Reshaping a minibinder against a bacterial PIN domain

The surface this binder covered was a mostly helical, rather polar patch on a bacterial PIN domain-containing protein, where glutamines and glutamates lay among the rings of a tyrosine, a histidine and a tryptophan. The binder, a 72-residue miniprotein, met it with its second and third helices. All structures and binding outcomes here were computed, and none was measured in an experiment.

Target sequence: MLRVVIDTNIWIRILLKGRVTLPILAAFNEDKFQLVMSQPLMEELHLVWNRPRLRERIDSSQAIRLEQQLQYRALWVELKTVPPNCRDPKDLPVLATAIDGKAEIIVSGDDDLRADDDLRAVMASYGIQLLGVHSFLKYLDEGDG

Starting binder: MPSPTREEVKKMSIAELKAAINASLVEYNEALQAAKEKADPKGKPSKGSEEEMAEIRARLRFLRDRLAELRQ

Predicted starting complex, target first:
Amino acid sequence: MLRVVIDTNIWIRILLKGRVTLPILAAFNEDKFQLVMSQPLMEELHLVWNRPRLRERIDSSQAIRLEQQLQYRALWVELKTVPPNCRDPKDLPVLATAIDGKAEIIVSGDDDLRADDDLRAVMASYGIQLLGVHSFLKYLDEGDG
Amino acid sequence: MPSPTREEVKKMSIAELKAAINASLVEYNEALQAAKEKADPKGKPSKGSEEEMAEIRARLRFLRDRLAELRQ
């Protein structure tokens, strides 16, 4: 099954019912890919969705239900790898999770992460592609299986 | 309220493991909210709150590892 890491901000957009990102939740619920997760990524998600402005906009029962599914269904990895350098240190756990979980795709909404040609080349050497949301959904639609 | 012991977890069914995970997540989110309310205005959580959350995270790890074993 295709192993995927999903950047924290995409989960936040899903919880805010973003039209562009909701199809990722549908694909997850339909077992179209194997989510890879780590405790540092989950902690980042907890910190972000509990920011005051986001907390007011996110239904807490929906957030708890999402986390239950992540806990039940994700492949949880212990981080052991020192990831390659990137512009934003907050992306290091995403990279490490993908490497240690042997993910094939990282889904990121961050244009700077995906535009870094040196990083993309290093991640490709691990067999990992960095895709945006639209590219990922297209990949799932064409490669269903 | 005492958390389940390691031996108690090993005897849980899949349904019991899911229920324990769910209860632990509720507990974690309550602890996180309480820590945010008590934090220094500069956003530093208290040491006691971090210790409580670390204990819940360890419990969640043990519960989900056991769940994965049973689903093999």

A script chose the changes, applying each set to the working design, meaning the best binder so far.

The first design was I21M/L25H/L32R/R57H. On binder helix 2, I21 had rested on target Q71 and Y72, L25 on target E67, Q68 and Q71, and L32 on target H46. On helix 3, R57 had formed a salt bridge with target E43. With these changes, predicted affinity fell steeply. No reliable binding position emerged, so blame could not be assigned, though making two hydrophobic contacts polar may have hurt.

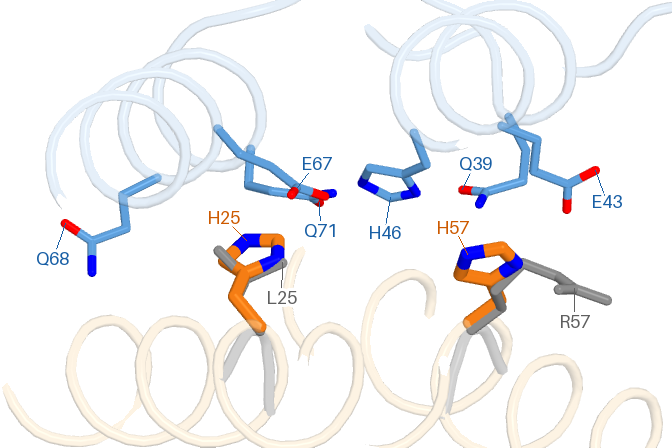
Binder changes L25H and R57H, overlaid on the earlier pose near target Q39, E43, H46, E67, Q68 and Q71, with old side chains gray, new ones orange and target residues blue. The close-ups each come from a single predicted structure, whose polar contacts are dashed; the text goes by what most predictions agree on, which may be fewer bonds.

I21L alone swapped the isoleucine lying against target Q71 and Y72 for its isomer. Predicted binding trailed that of the working design, and the complex was too uncertain to read. Leucine branches farther from the backbone, so it may have fitted this spot less closely.

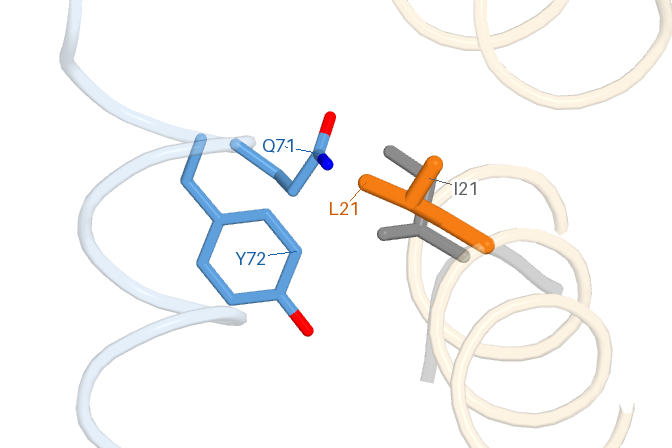
Binder change I21L beside target Q71 and Y72.

K18R/N22G/R57M/R71K altered binder K18, N22 and R71, which all touched target Y72, along with R57, the partner of target E43. For binding, the set was predicted to be detrimental. The binder could not be placed with confidence. Lost polar contacts or a helix loosened by glycine could each have contributed.

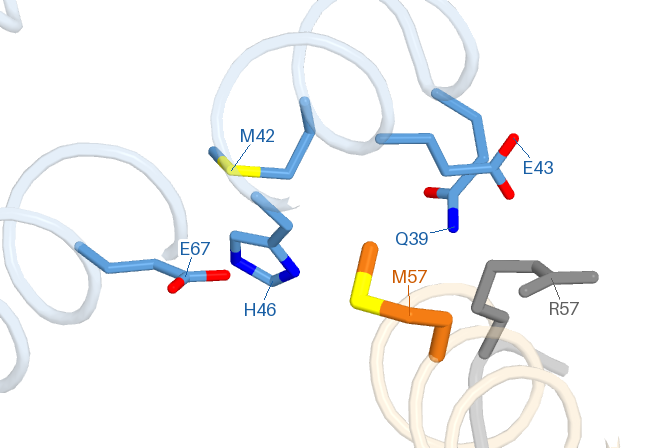
Binder change R57M near target Q39, M42, E43, H46 and E67.

N22V replaced a helix 2 asparagine that hydrogen-bonded to target Q68 and Y72. Modelled affinity dropped sharply, leaving no dependable pose. Valine's side chain cannot make those bonds, which was the likely cost.

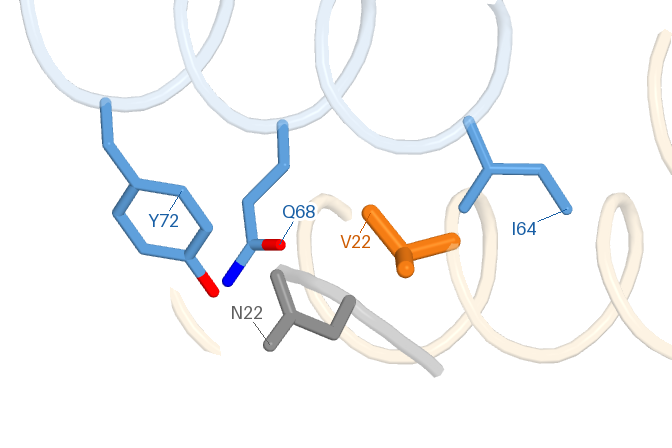
Binder change N22V near target I64, Q68 and Y72.

N29H changed a helix 2 asparagine that only grazed target H46 and E67. This variant surpassed the working design in predicted binding. The histidine packed against target W49 and I64 and hydrogen-bonded to E67, while binder R57 lost its packing on target E43. The larger polar ring probably spanned a gap that asparagine had left open. N29H was carried forward.

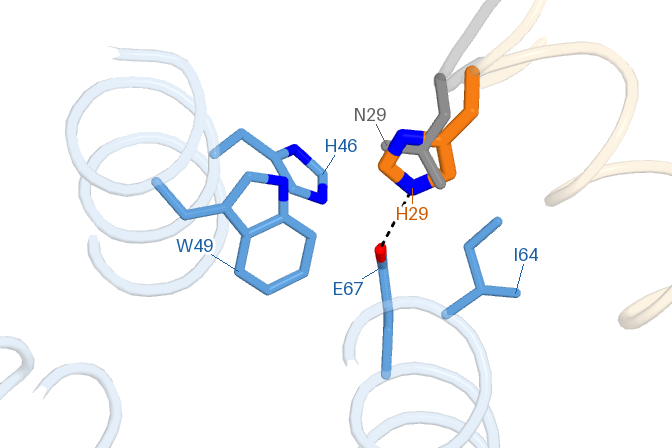
Binder change N29H among target H46, W49, I64 and E67.

L25W enlarged the binder leucine seated on target E67, Q68 and Q71. The change was strongly detrimental to computed binding, and no trustworthy pose was found. With the neighboring side chains as they were, the indole may have had too little room.

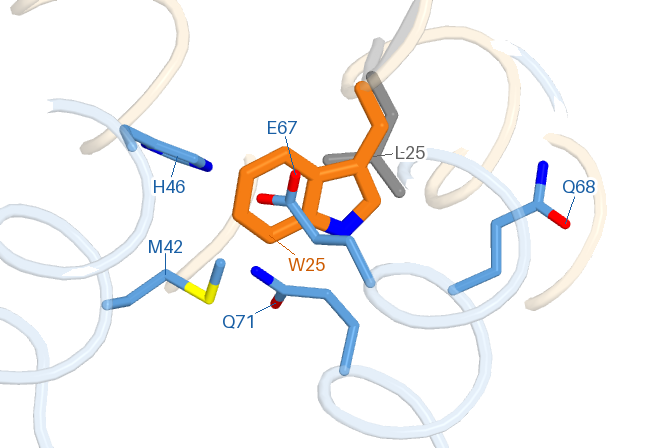
Binder change L25W, overlaid on the earlier pose near target M42, H46, E67, Q68 and Q71.

I21L came up again, altering the contact with target Q71 and Y72 in a binder that now carried H29. Predicted affinity held steady. The leucine touched target Q71 but not Y72, and binder N22 lost its hydrogen bond to target Q68. The added grip from binder H29 perhaps made these losses tolerable. The change was not kept.

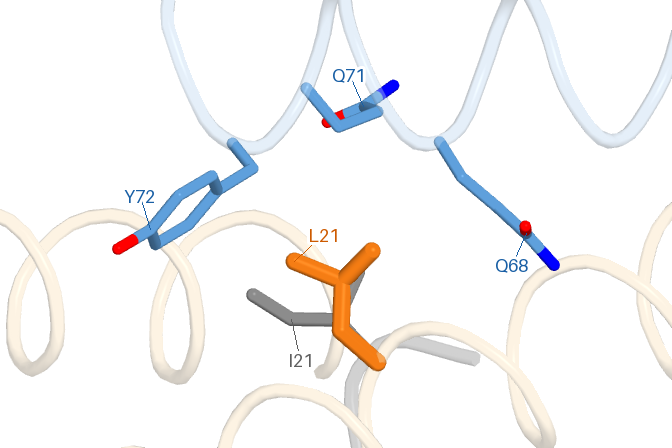
Binder change I21L beside target Q68, Q71 and Y72.

K18I/N22R/L32F/K36I ran along helix 2. Binder K18 and N22 had hydrogen-bonded to target Y72, L32 had brushed target N50, and K36 had sat near the like charge of target R55. Expected binding fell far behind that of the working design. Without a credible pose, disruption around target Y72 was only a plausible explanation.

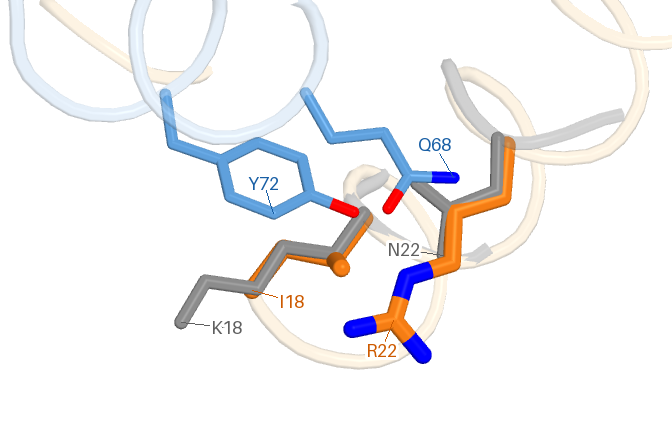
Binder changes N22R and K18I, overlaid on the earlier pose near target Q68 and Y72.

L32Y put a tyrosine where the binder's leucine scarcely reached target N50. As far as predicted binding went, it was neutral. The ring packed on target N50, and binder Q33 and R57 gained packing on target R55 and E43, respectively. Why these contacts brought no benefit was unclear, and the leucine stayed.

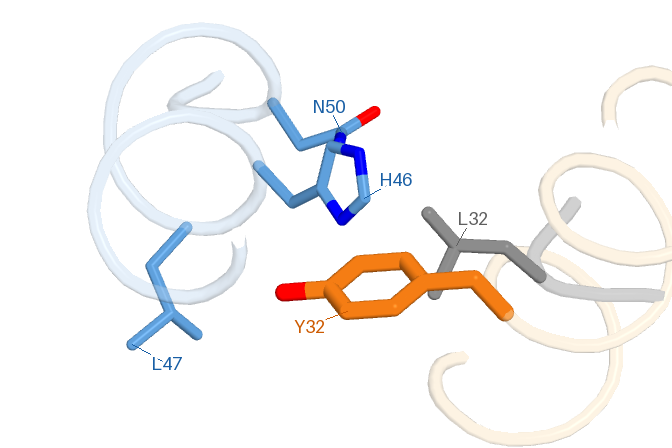
Binder change L32Y near target H46, L47 and N50.

I21Y brought an aromatic ring to the binder position that rested on target Q71 and Y72. Computed affinity plunged, and the binder's placement became uncertain. A site that could be sensitive even to leucine probably lacked space for tyrosine.

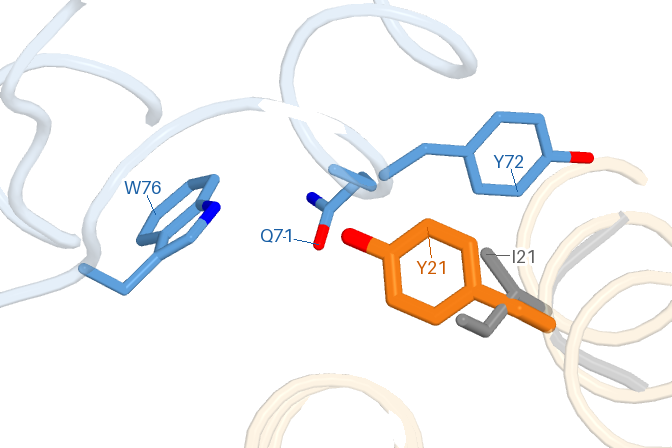
Binder change I21Y, overlaid on the earlier pose near target Q71, Y72 and W76.

R64T shortened a helix 3 arginine that hydrogen-bonded to target Q39 and Q71 and lay against W76. The variant's predicted binding lagged far behind that of the working design, with no convincing complex. Arginine can lie along an aromatic ring while donating hydrogen bonds, and threonine was presumably too short to do either here.

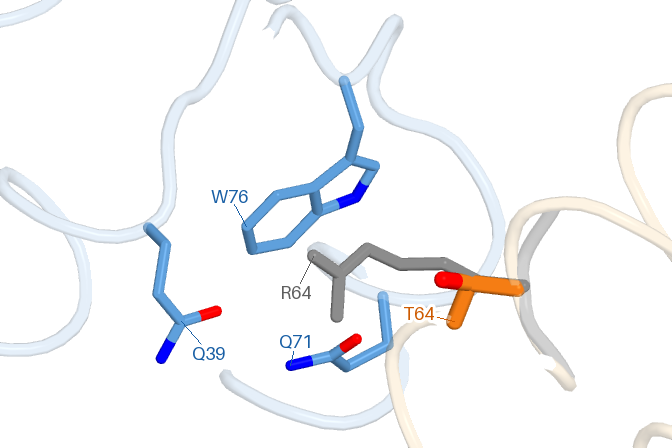
Binder change R64T, overlaid on the earlier pose near target Q39, Q71 and W76.

R71Q, at the end of binder helix 3, replaced an arginine that hydrogen-bonded to the backbone of target Y72. The change was beneficial to modelled binding. The glutamine made only glancing contact with that tyrosine, so the contacts did not explain the gain. R71Q joined N29H in the working design.

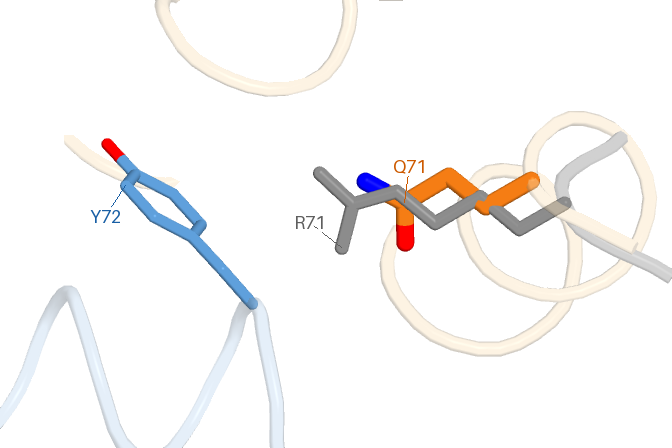
Binder change R71Q beside target Y72.

I21K/L25K/K36Q/R64T changed binder I21 and L25, both packed around target Q71, as well as K36, now bonded to the backbone of target N50, and R64, which met target Q71 and W76. Predicted affinity fell a long way, and no pose could be trusted. R64T had already been damaging alone, and burying charged lysines may have added to the cost.

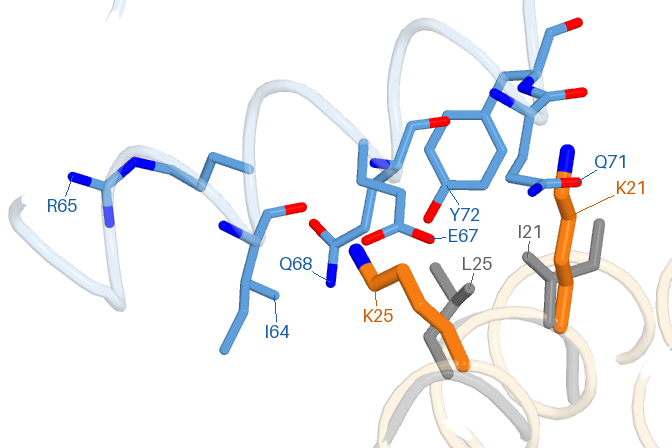
Binder changes L25K and I21K, overlaid on the earlier pose near target I64, R65, E67, Q68, Q71 and Y72.

I21L/L25W/Q33S/R61Q changed the same pair of binder residues around target Q71, plus Q33, which hydrogen-bonded to target R55, and R61, which formed a salt bridge with target E78. Predicted binding exceeded that of the working design, and all four changes were carried forward.

The binder had shifted on the target. Its W25 packed on target M42, H46 and E67 and hydrogen-bonded to E67, a good use of an indole's broad face and polar NH. Binder L21 touched target Q71, Q61 lay against target E78, and S33 had no lasting contact. Binder Y28 moved from target H46 to E43, H29 left target W49, and N22 lost its bond to target Q68 but gained packing on Y72. Since L25W alone had fared badly, the other changes, possibly including the earlier R71Q, seem to have allowed a pose with room for tryptophan. No single change could take the credit.

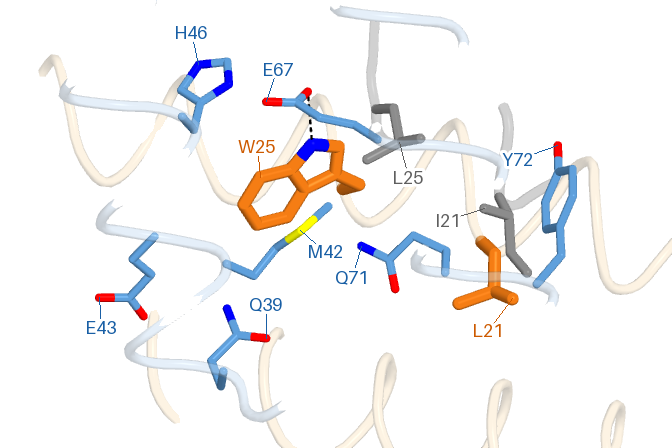
Binder changes L25W and I21L among target Q39, M42, E43, H46, E67, Q71 and Y72.

A68R lengthened a helix 3 alanine that had no consistent contact with the target. Its effect on computed binding was neutral. The arginine hydrogen-bonded to target Q34 and packed on L75, but binder Q61 lost touch with target E78, so gain and loss may have cancelled. The alanine was retained.

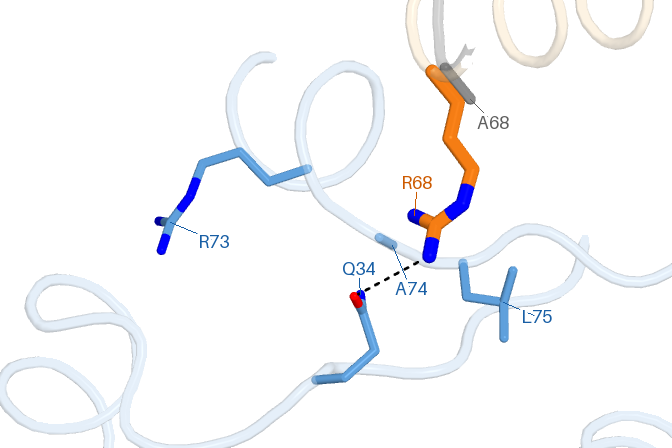
Binder change A68R near target Q34, R73, A74 and L75.

A54K replaced another helix 3 alanine without a regular partner on the target. Expected affinity stayed about level. The lysine found no partner either, probably because it sat too far from the interface, and it was not adopted.

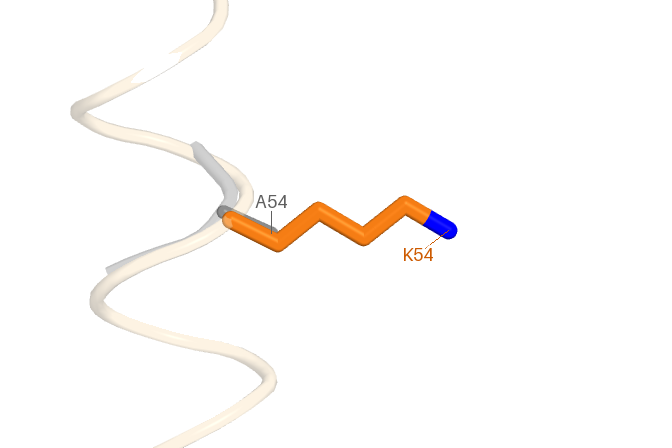
Binder change A54K, with no target residue close enough to be drawn.

L32Y returned, with the binder's leucine now packed on target L47. Predicted binding fell far short of the working design's, and the pose was unresolved. The same change had been harmless when this position hardly reached the target, so the shift had probably moved it into a space too tight for tyrosine.

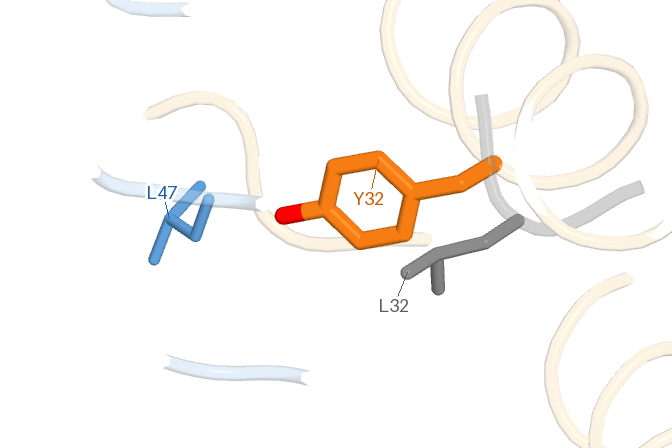
Binder change L32Y beside target L47.

Y28L removed a helix 2 tyrosine that packed on and hydrogen-bonded to target E43. For binding, the change was predicted to be neutral. Leucine kept the packing, while target E43 gained a contact with binder W25 and a salt bridge with binder R57, which may have offset the lost hydrogen bond. The tyrosine stayed.

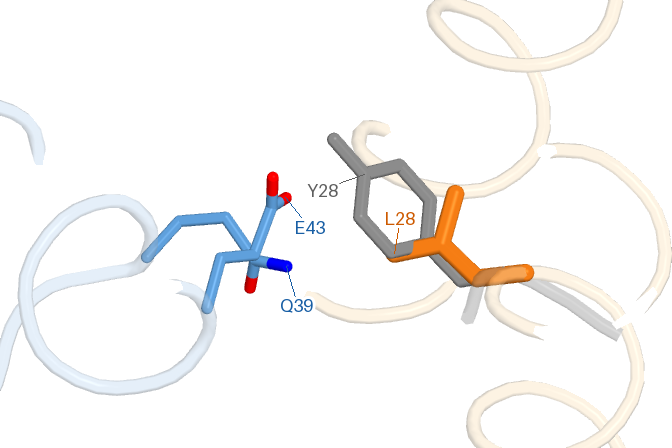
Binder change Y28L near target Q39 and E43.

The best design overall carried I21L/L25W/N29H/Q33S/R61Q/R71Q. It was predicted to bind far better than the starting binder, with a confidently modelled interface.

Final binder: MPSPTREEVKKMSIAELKAALNASWVEYHEALSAAKEKADPKGKPSKGSEEEMAEIRARLQFLRDRLAELQQ

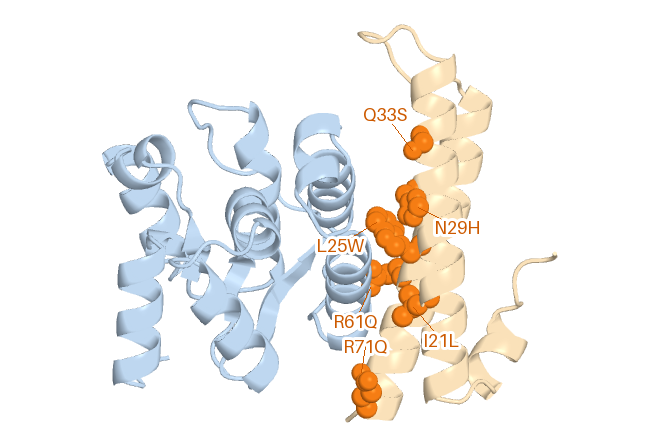
The whole final complex, with the target pale blue, the binder pale orange and the side chains that differ from the start shown as orange spheres.

The predictions favored a binder that covered this polar surface with side chains able both to pack and to hydrogen-bond. On binder helix 2, that meant an asparagine at 22 against target Q68 and Y72, and a histidine at 29, which ended up bonded to target H46. Tryptophan at binder position 25 spanned target M42, H46 and E67, but was favored only with its companion changes and the shifted pose. Binder positions 21 and 32 suited medium-sized aliphatic residues, facing target Q71 and L47, while position 28 accepted tyrosine or leucine against target E43.

On binder helix 3, the predictions favored keeping the long arginine at 64, which reached target Q39, Q71 and W76, and preferred glutamine to arginine at binder position 71. Binder K18 and L67 also packed on target Y72, though neither was tested alone. Adding positive charge at binder position 54 or 68 brought no predicted gain.

What the predictions disfavored in the binder was tyrosine at 21, valine at 22, threonine at 64 and, once it lay against target L47, tyrosine at 32. Sets of changes that put charged residues into the hydrophobic row at 21, 25 and 32 also fared poorly. Large rings appeared to be welcome only where the pose left room for them.